Interviewer: The target is integration host factor from Collinsella, with this sequence: MSDSANKLPALTDEQRRANLEKATAVRKERKALLDLVRQGSVTFEQASADPKYWRIPVVRLLIAVPGVGKTKATQLMAQAGIAPNRRVKGLGRRQRDYIIAHLPGFKD

The starting nanobody is: QVQLQESGGGLVQAGGSLRLSCAASGTTLSDYIVGWYRQAPGKERELVASIKPDGFTGYADSVKGRFTISRDNAKNTVYLQMNSLKPEDTAVYYCAVDDPYDDDDDDDYLYWGQGTQVTVSS

Backbone model:
Amino acid sequence: MSDSANKLPALTDEQRRANLEKATAVRKERKALLDLVRQGSVTFEQASADPKYWRIPVVRLLIAVPGVGKTKATQLMAQAGIAPNRRVKGLGRRQRDYIIAHLPGFKD
Amino acid sequence: QVQLQESGGGLVQAGGSLRLSCAASGTTLSDYIVGWYRQAPGKERELVASIKPDGFTGYADSVKGRFTISRDNAKNTVYLQMNSLKPEDTAVYYCAVDDPYDDDDDDDYLYWGQGTQVTVSS
């Protein structure tokens, strides 16, 4: 089945320039959001449901979770069938539930 | 050509309600994340609500419990129901379309509408 006809058009140069100027503010906000996860103030479950986190790469969010390093994060993503560069916005419900169930400290 | 048309803005008294619409042509909105953003004068544009293709929604803390995002696939339209409006909600509201599977970190991630003004008087 071909579905490529629904792809969004590429941005103009003006649109790209506007996005680039916003990039510094986005990086600061992203760092602050990840710091909340590192501190344990926001769980992965909470972050994944918050649209402010949706443009963050899944691997970056996972590494911010206490007890999860890069090796564990990449392992969890591979086991959940999540592409290495996937952002939180692209997680399906089953993928999200898999990660939540297999994070350190999860209790059934 | 993809076009996004916001509508439903206007002047309303505090405590009132409005429903914004984002209708699209040239694309099928149900394949994408659709978000509502707002920008008050002198402020940064902020995310208000988003809906994913699978129906999963998310809201800014400032609007939780008051605003509801929804999608009508037959009309290729996403709505923002805004209840219990406050003067602080005064802003231009934009819809934006984002590809959930765009894994590149380049600058091709949002496609914006033109905006609709919402003014909440006290």

Designer: Every structure and binding outcome we discuss is a computer prediction, not a measurement.

Interviewer: The first trial is K52W/Y111Q, numbering the nanobody sequentially. How does it fare?

Designer: It comes out behind in the prediction. Binder Lys52 in CDR2 becomes a bulky aromatic, and Tyr111 in CDR3 loses its ring. Neither design is placed reliably on the target, so contacts cannot explain the result. The start remains the parent sequence, which only an improvement replaces.

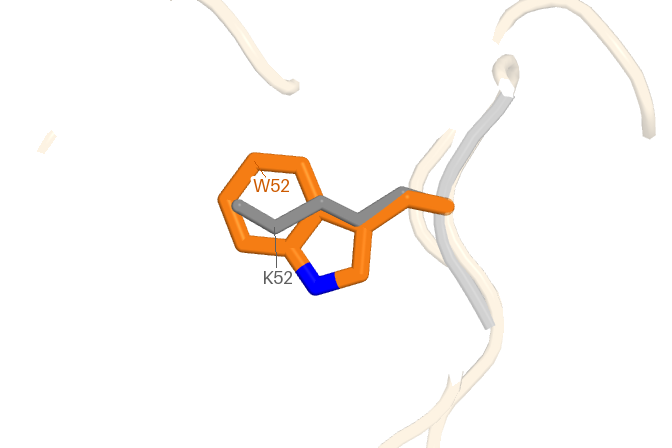
K52W, with the old binder laid onto the new pose and the old side chain gray, the new orange; target residues, blue in close-ups, are too distant to draw. Here and below, any dashes link polar atoms that lie close in one sampled model; only those that persist from model to model count as bonds in the text.

Interviewer: What about K52N alone?

Designer: The predicted effect is negative. Asparagine is polar but shorter than lysine and uncharged, and the binder still has no clear placement.

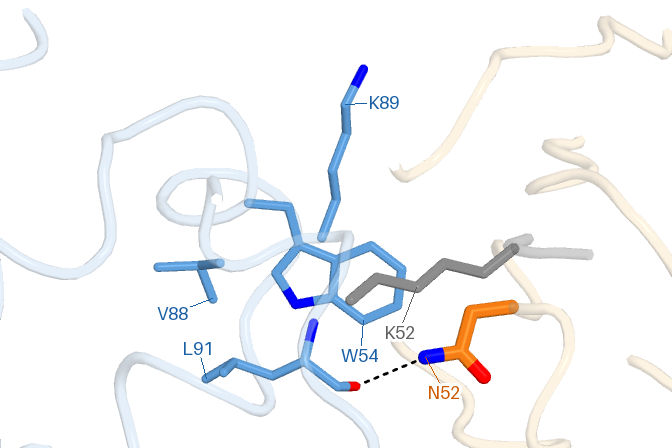
K52N with target Trp54, Val88, Lys89 and Leu91.

Interviewer: And D54E/D99Q?

Designer: That pair is predicted to bind more weakly. It lengthens an acid in CDR2 and neutralizes one in CDR3. There are no dependable contacts to compare, and neither mutation can be singled out.

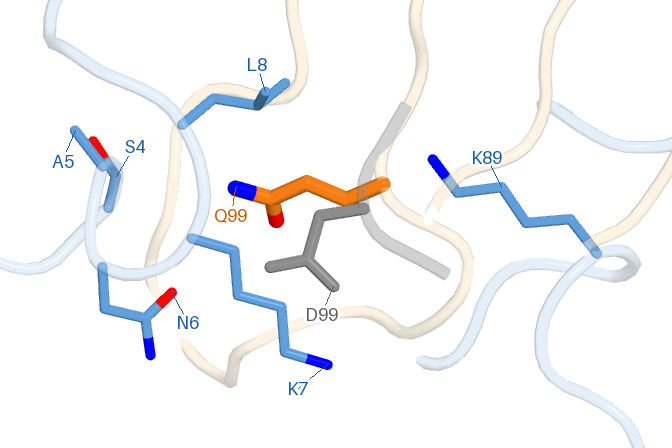
D99Q with target Ser4 through Leu8, and Lys89.

Interviewer: What does K52L do?

Designer: It falls behind the parent sequence in the prediction. Leucine offers a hydrocarbon chain without lysine's charged tip, but where it would sit is uncertain.

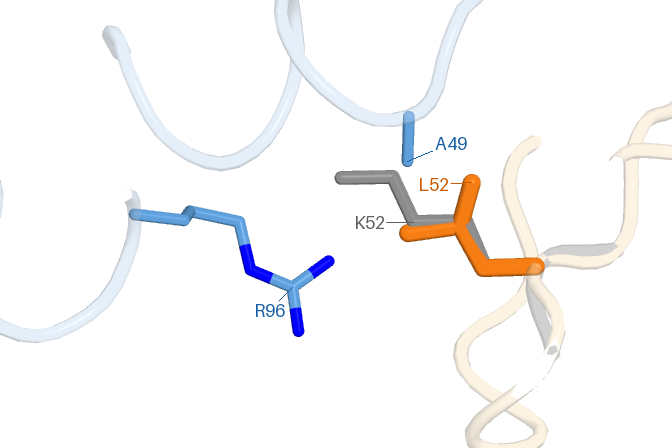
K52L with target Ala49 and Arg96, the old binder laid onto the new pose.

Interviewer: How about F56G, also in CDR2?

Designer: Weaker binding is predicted. Glycine removes an aromatic surface and loosens the backbone, though the docking is too uncertain to say whether either matters.

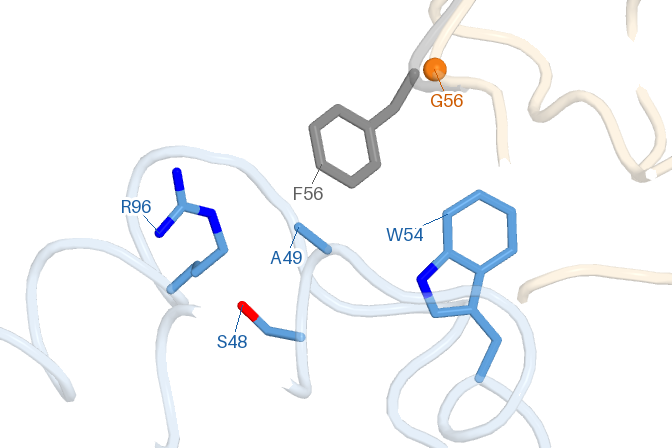
F56G with target Ser48, Ala49, Trp54 and Arg96.

Interviewer: And Y109F, in CDR3?

Designer: The prediction is essentially unchanged. The ring stays and its hydroxyl goes, with no clear binding position emerging, so the parent sequence keeps tyrosine.

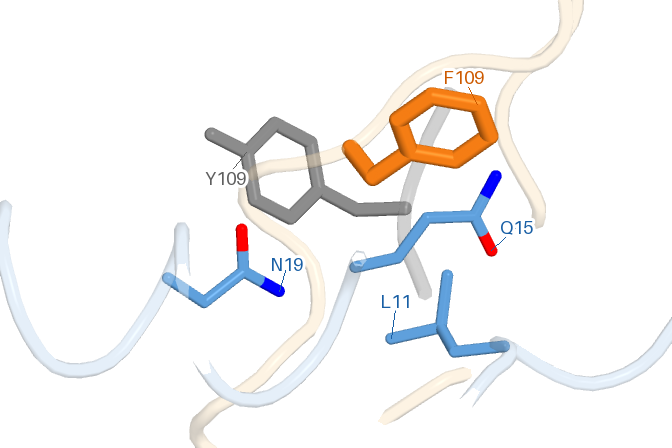
Y109F with target Leu11, Gln15 and Asn19, the old binder laid onto the new pose.

Interviewer: What happens with D98R?

Designer: Its predicted effect is negative. Reversing this CDR3 charge may be unfavorable against a target rich in lysine and arginine, but no trustworthy contacts are available to confirm that.

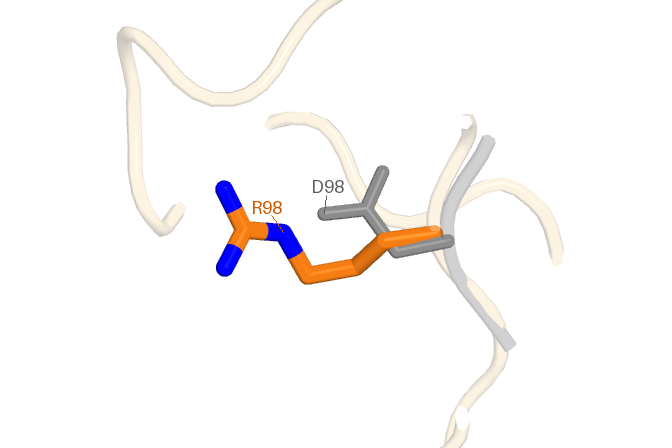
D98R, the old binder laid onto the new pose, with no target residue near enough to draw.

Interviewer: What about T57A/D102H?

Designer: It comes out ahead in the prediction and becomes the parent sequence. The binder now has a defined position on the target. Its Ala57 in CDR2 makes no consistent contact, and its His102 in CDR3 only grazes target Arg87 and Lys89. That hardly explains the gain, and the credit cannot be divided between the mutations.

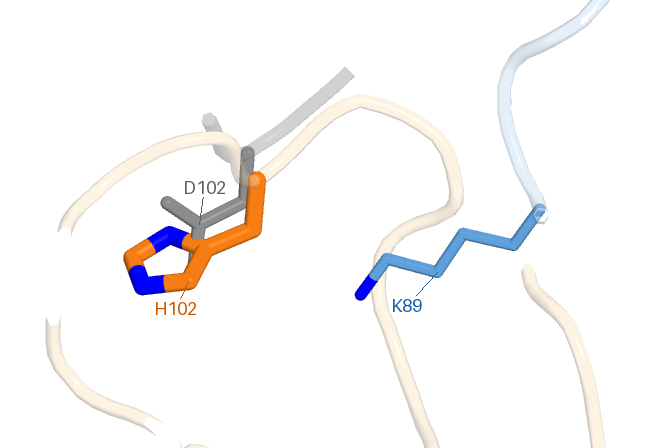
D102H with target Lys89.

Interviewer: On that background, how does K52M do?

Designer: It is predicted to bind far more weakly. Binder Lys52 rests against target Trp54 in the parent sequence, whereas with methionine the placement becomes unreliable. Methionine is also long and flexible, which suggests that lysine's charged amino group matters.

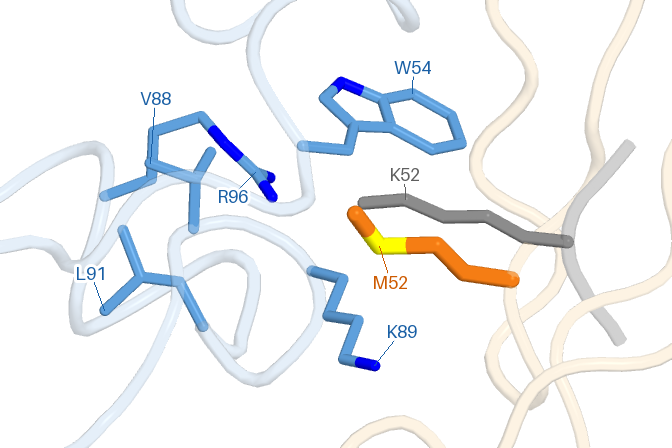
K52M with target Trp54, Val88, Lys89, Leu91 and Arg96.

Interviewer: And Y32G, in CDR1?

Designer: That comes out behind in the prediction. Binder Tyr32 lies against target Asn6 and Leu8 and hydrogen-bonds to the Asn6 backbone. Glycine keeps no lasting contact and the binder shifts, so the ring probably helps steady this arrangement.

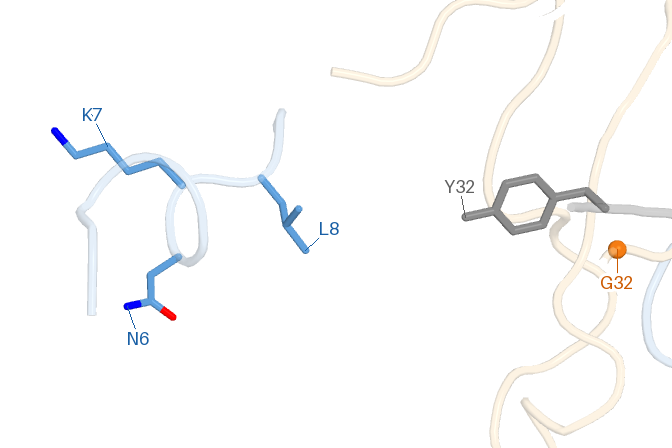
Y32G with target Asn6, Lys7 and Leu8.

Interviewer: What does P100A do in CDR3?

Designer: The predicted effect is negative. Proline and alanine both just brush target Lys89 and Gly90, so contacts don't account for it. Proline's rigidity may help shape the loop.

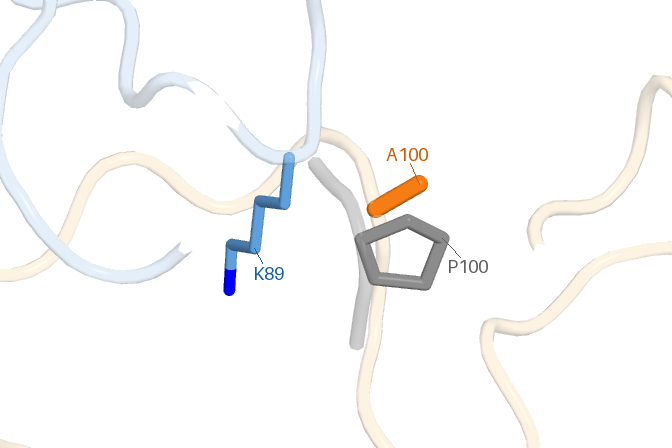
P100A with target Lys89.

Interviewer: How about D98K?

Designer: It lands far behind in the prediction. Binder Asp98 forms salt bridges with target Arg55 and Lys89, and with lysine there the binder has no dependable position. A positive charge likely turns attraction into repulsion, which would also fit D98R.

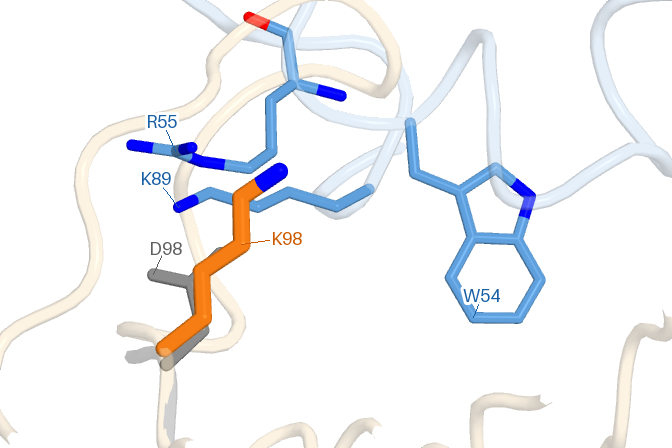
D98K laid onto the earlier design's pose, with target Trp54, Arg55 and Lys89.

Interviewer: And D31I, in CDR1?

Designer: Tighter binding is predicted, so it joins the parent sequence. Binder Asp31 hydrogen-bonds to target Asn6, while isoleucine has no regular partner. The binder shifts, and the backbone of its Asp106 gains a hydrogen bond to target Arg55. The benefit may therefore come indirectly, through repositioning.

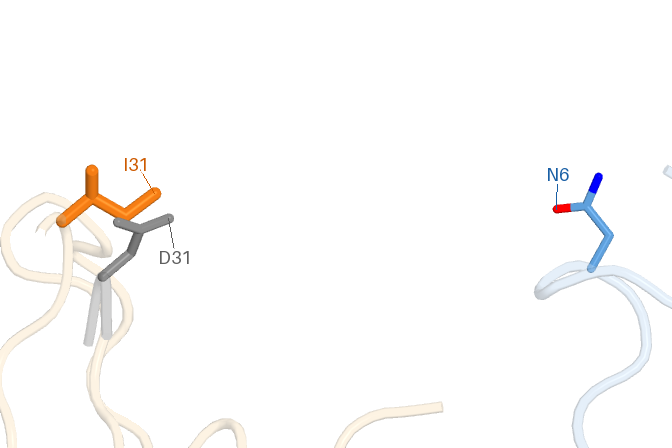
D31I with target Asn6.

Interviewer: What happens with D108P, in CDR3?

Designer: It comes out about level in the prediction and is not kept. Binder Asp108's salt bridge to target Lys22 gives way to a proline that leans on target Arg55 and hydrogen-bonds to it through the backbone. Binder Asp103 trades packing against target Asn85 for salt bridges to Arg55 and Arg87, while binder Asp106 loses its backbone bond. The gains and losses plausibly cancel.

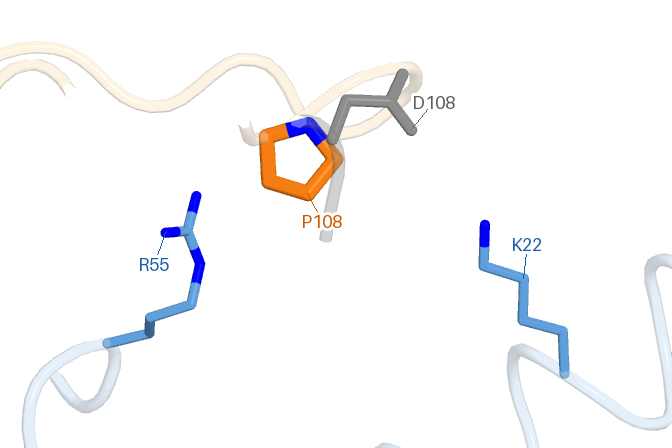
D108P with target Lys22 and Arg55.

Interviewer: And next door, D107Y?

Designer: The predicted effect is neutral, leaving the parent sequence as it is. Binder Asp107 only skims target Lys22, Val26, Arg30 and Arg55. Tyrosine settles against Val26 and its backbone hydrogen-bonds to Arg55, but the closer fit may merely offset the lost negative charge.

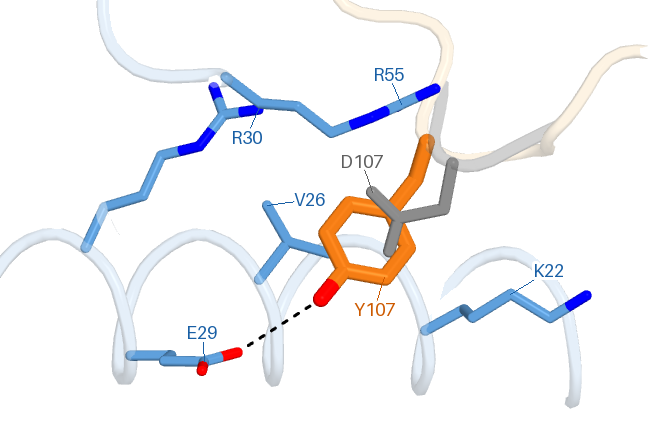
D107Y with target Lys22, Val26, Glu29, Arg30 and Arg55.

Interviewer: How does I33T fare, in CDR1?

Designer: It is predicted to bind more weakly. Binder Ile33 sits against target Lys89, whereas threonine meets target Trp54. Binder Asp105 also loses a salt bridge to target Arg87, and binder Asp106 its backbone bond to target Arg55. A hydroxyl may be poorly suited beside that largely nonpolar ring.

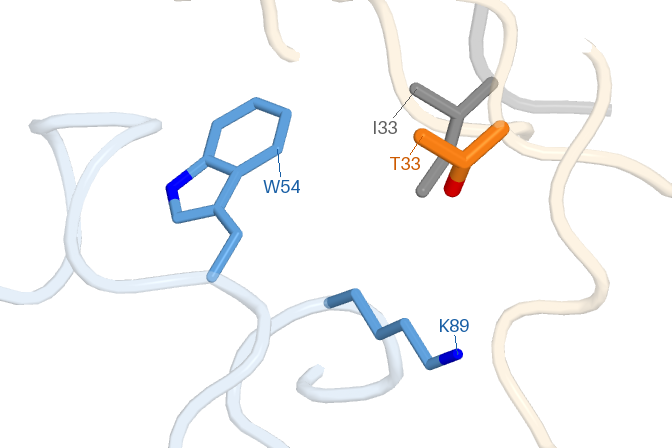
I33T with target Trp54 and Lys89.

Interviewer: What about I33V?

Designer: Valine comes out ahead in the prediction and is carried forward. It too moves the contact from target Lys89 to Trp54, but without those losses elsewhere. Valine has threonine's shape with a methyl in place of the hydroxyl, so the site seems to prefer something nonpolar and smaller than isoleucine.

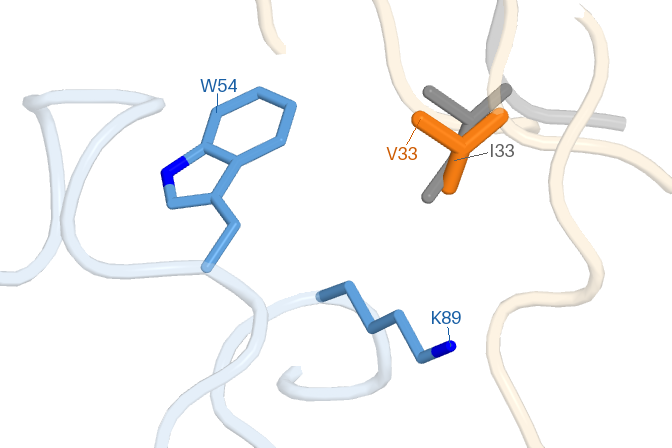
I33V with target Trp54 and Lys89.

Interviewer: And D104N, in CDR3?

Designer: Predicted binding is about the same, so aspartate stays. The backbone of binder Asp104 hydrogen-bonds to target Arg87, which asparagine only lightly touches. Neither that bond nor this particular charge appears essential.

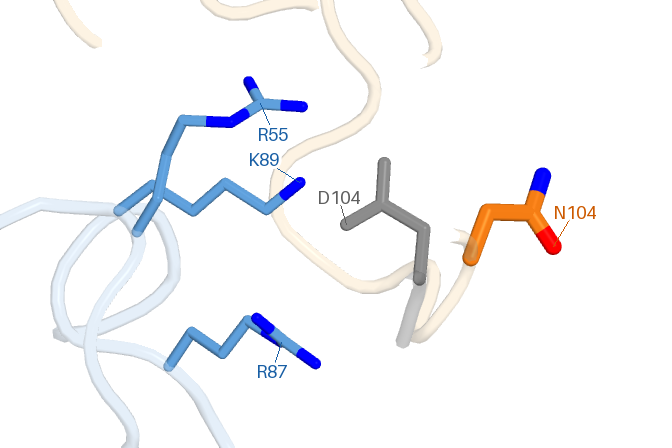
D104N with target Arg55, Arg87 and Lys89.

Interviewer: What does K52I do?

Designer: The predicted effect is strongly negative. Binder Lys52 lies along target Trp54 and Lys89 and hydrogen-bonds to the backbone of target Val88 and Leu91. With isoleucine, no reliable placement remains. Lysine probably suits this site by carrying a hydrogen-bond donor at the end of a long, slim chain, a combination that tryptophan, asparagine, leucine, methionine and isoleucine all lack.

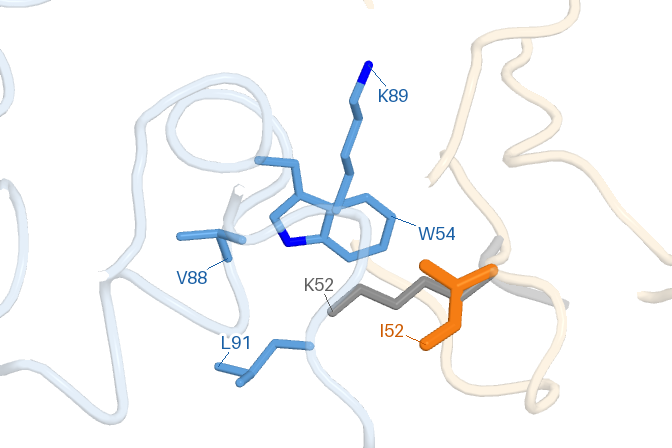
K52I laid onto the earlier design's pose, with target Trp54, Val88, Lys89 and Leu91.

Interviewer: Which design is best overall?

Designer: The one carrying D31I/I33V/T57A/D102H, which comes out far ahead of the start in the prediction and has a confidently modelled interface. Its sequence is: QVQLQESGGGLVQAGGSLRLSCAASGTTLSIYVVGWYRQAPGKERELVASIKPDGFAGYADSVKGRFTISRDNAKNTVYLQMNSLKPEDTAVYYCAVDDPYHDDDDDDYLYWGQGTQVTVSS

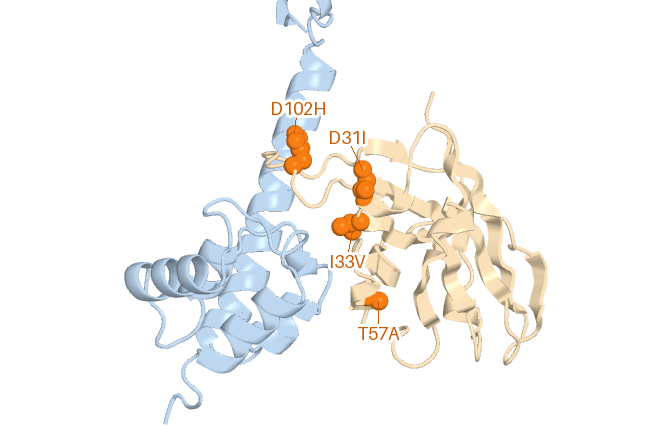
The final complex, with the target pale blue, the binder pale orange and side chains that differ from the start as orange spheres.

Interviewer: So what does this target want from a binder?

Designer: The predictions favor an acidic CDR3 facing the target's basic residues. Binder Asp98, paired with target Arg55 and Lys89, is the clearest case. Binder Asp107 bridges to target Arg30 and Arg55 in the final design, although it, Asp104 and Asp108 each tolerate a neutral replacement. Much of the loop's hydrogen bonding uses its backbone, and proline is preferred over alanine at binder position 100. Binder Tyr101 adds packing against target Arg86 and Gly90, as binder Tyr109 does against Arg55.

They also favor close packing around target Trp54, supplied by the binder's small nonpolar Val33, its Ser50, its aromatic Phe56 and its Lys52, which reaches on to the target backbone. At binder position 31, isoleucine is favored over aspartate despite making no lasting contact. The changes to avoid in the binder are threonine at 33, glycine in place of Tyr32 or Phe56 and, above all, a positive charge at 98 or the loss of Lys52.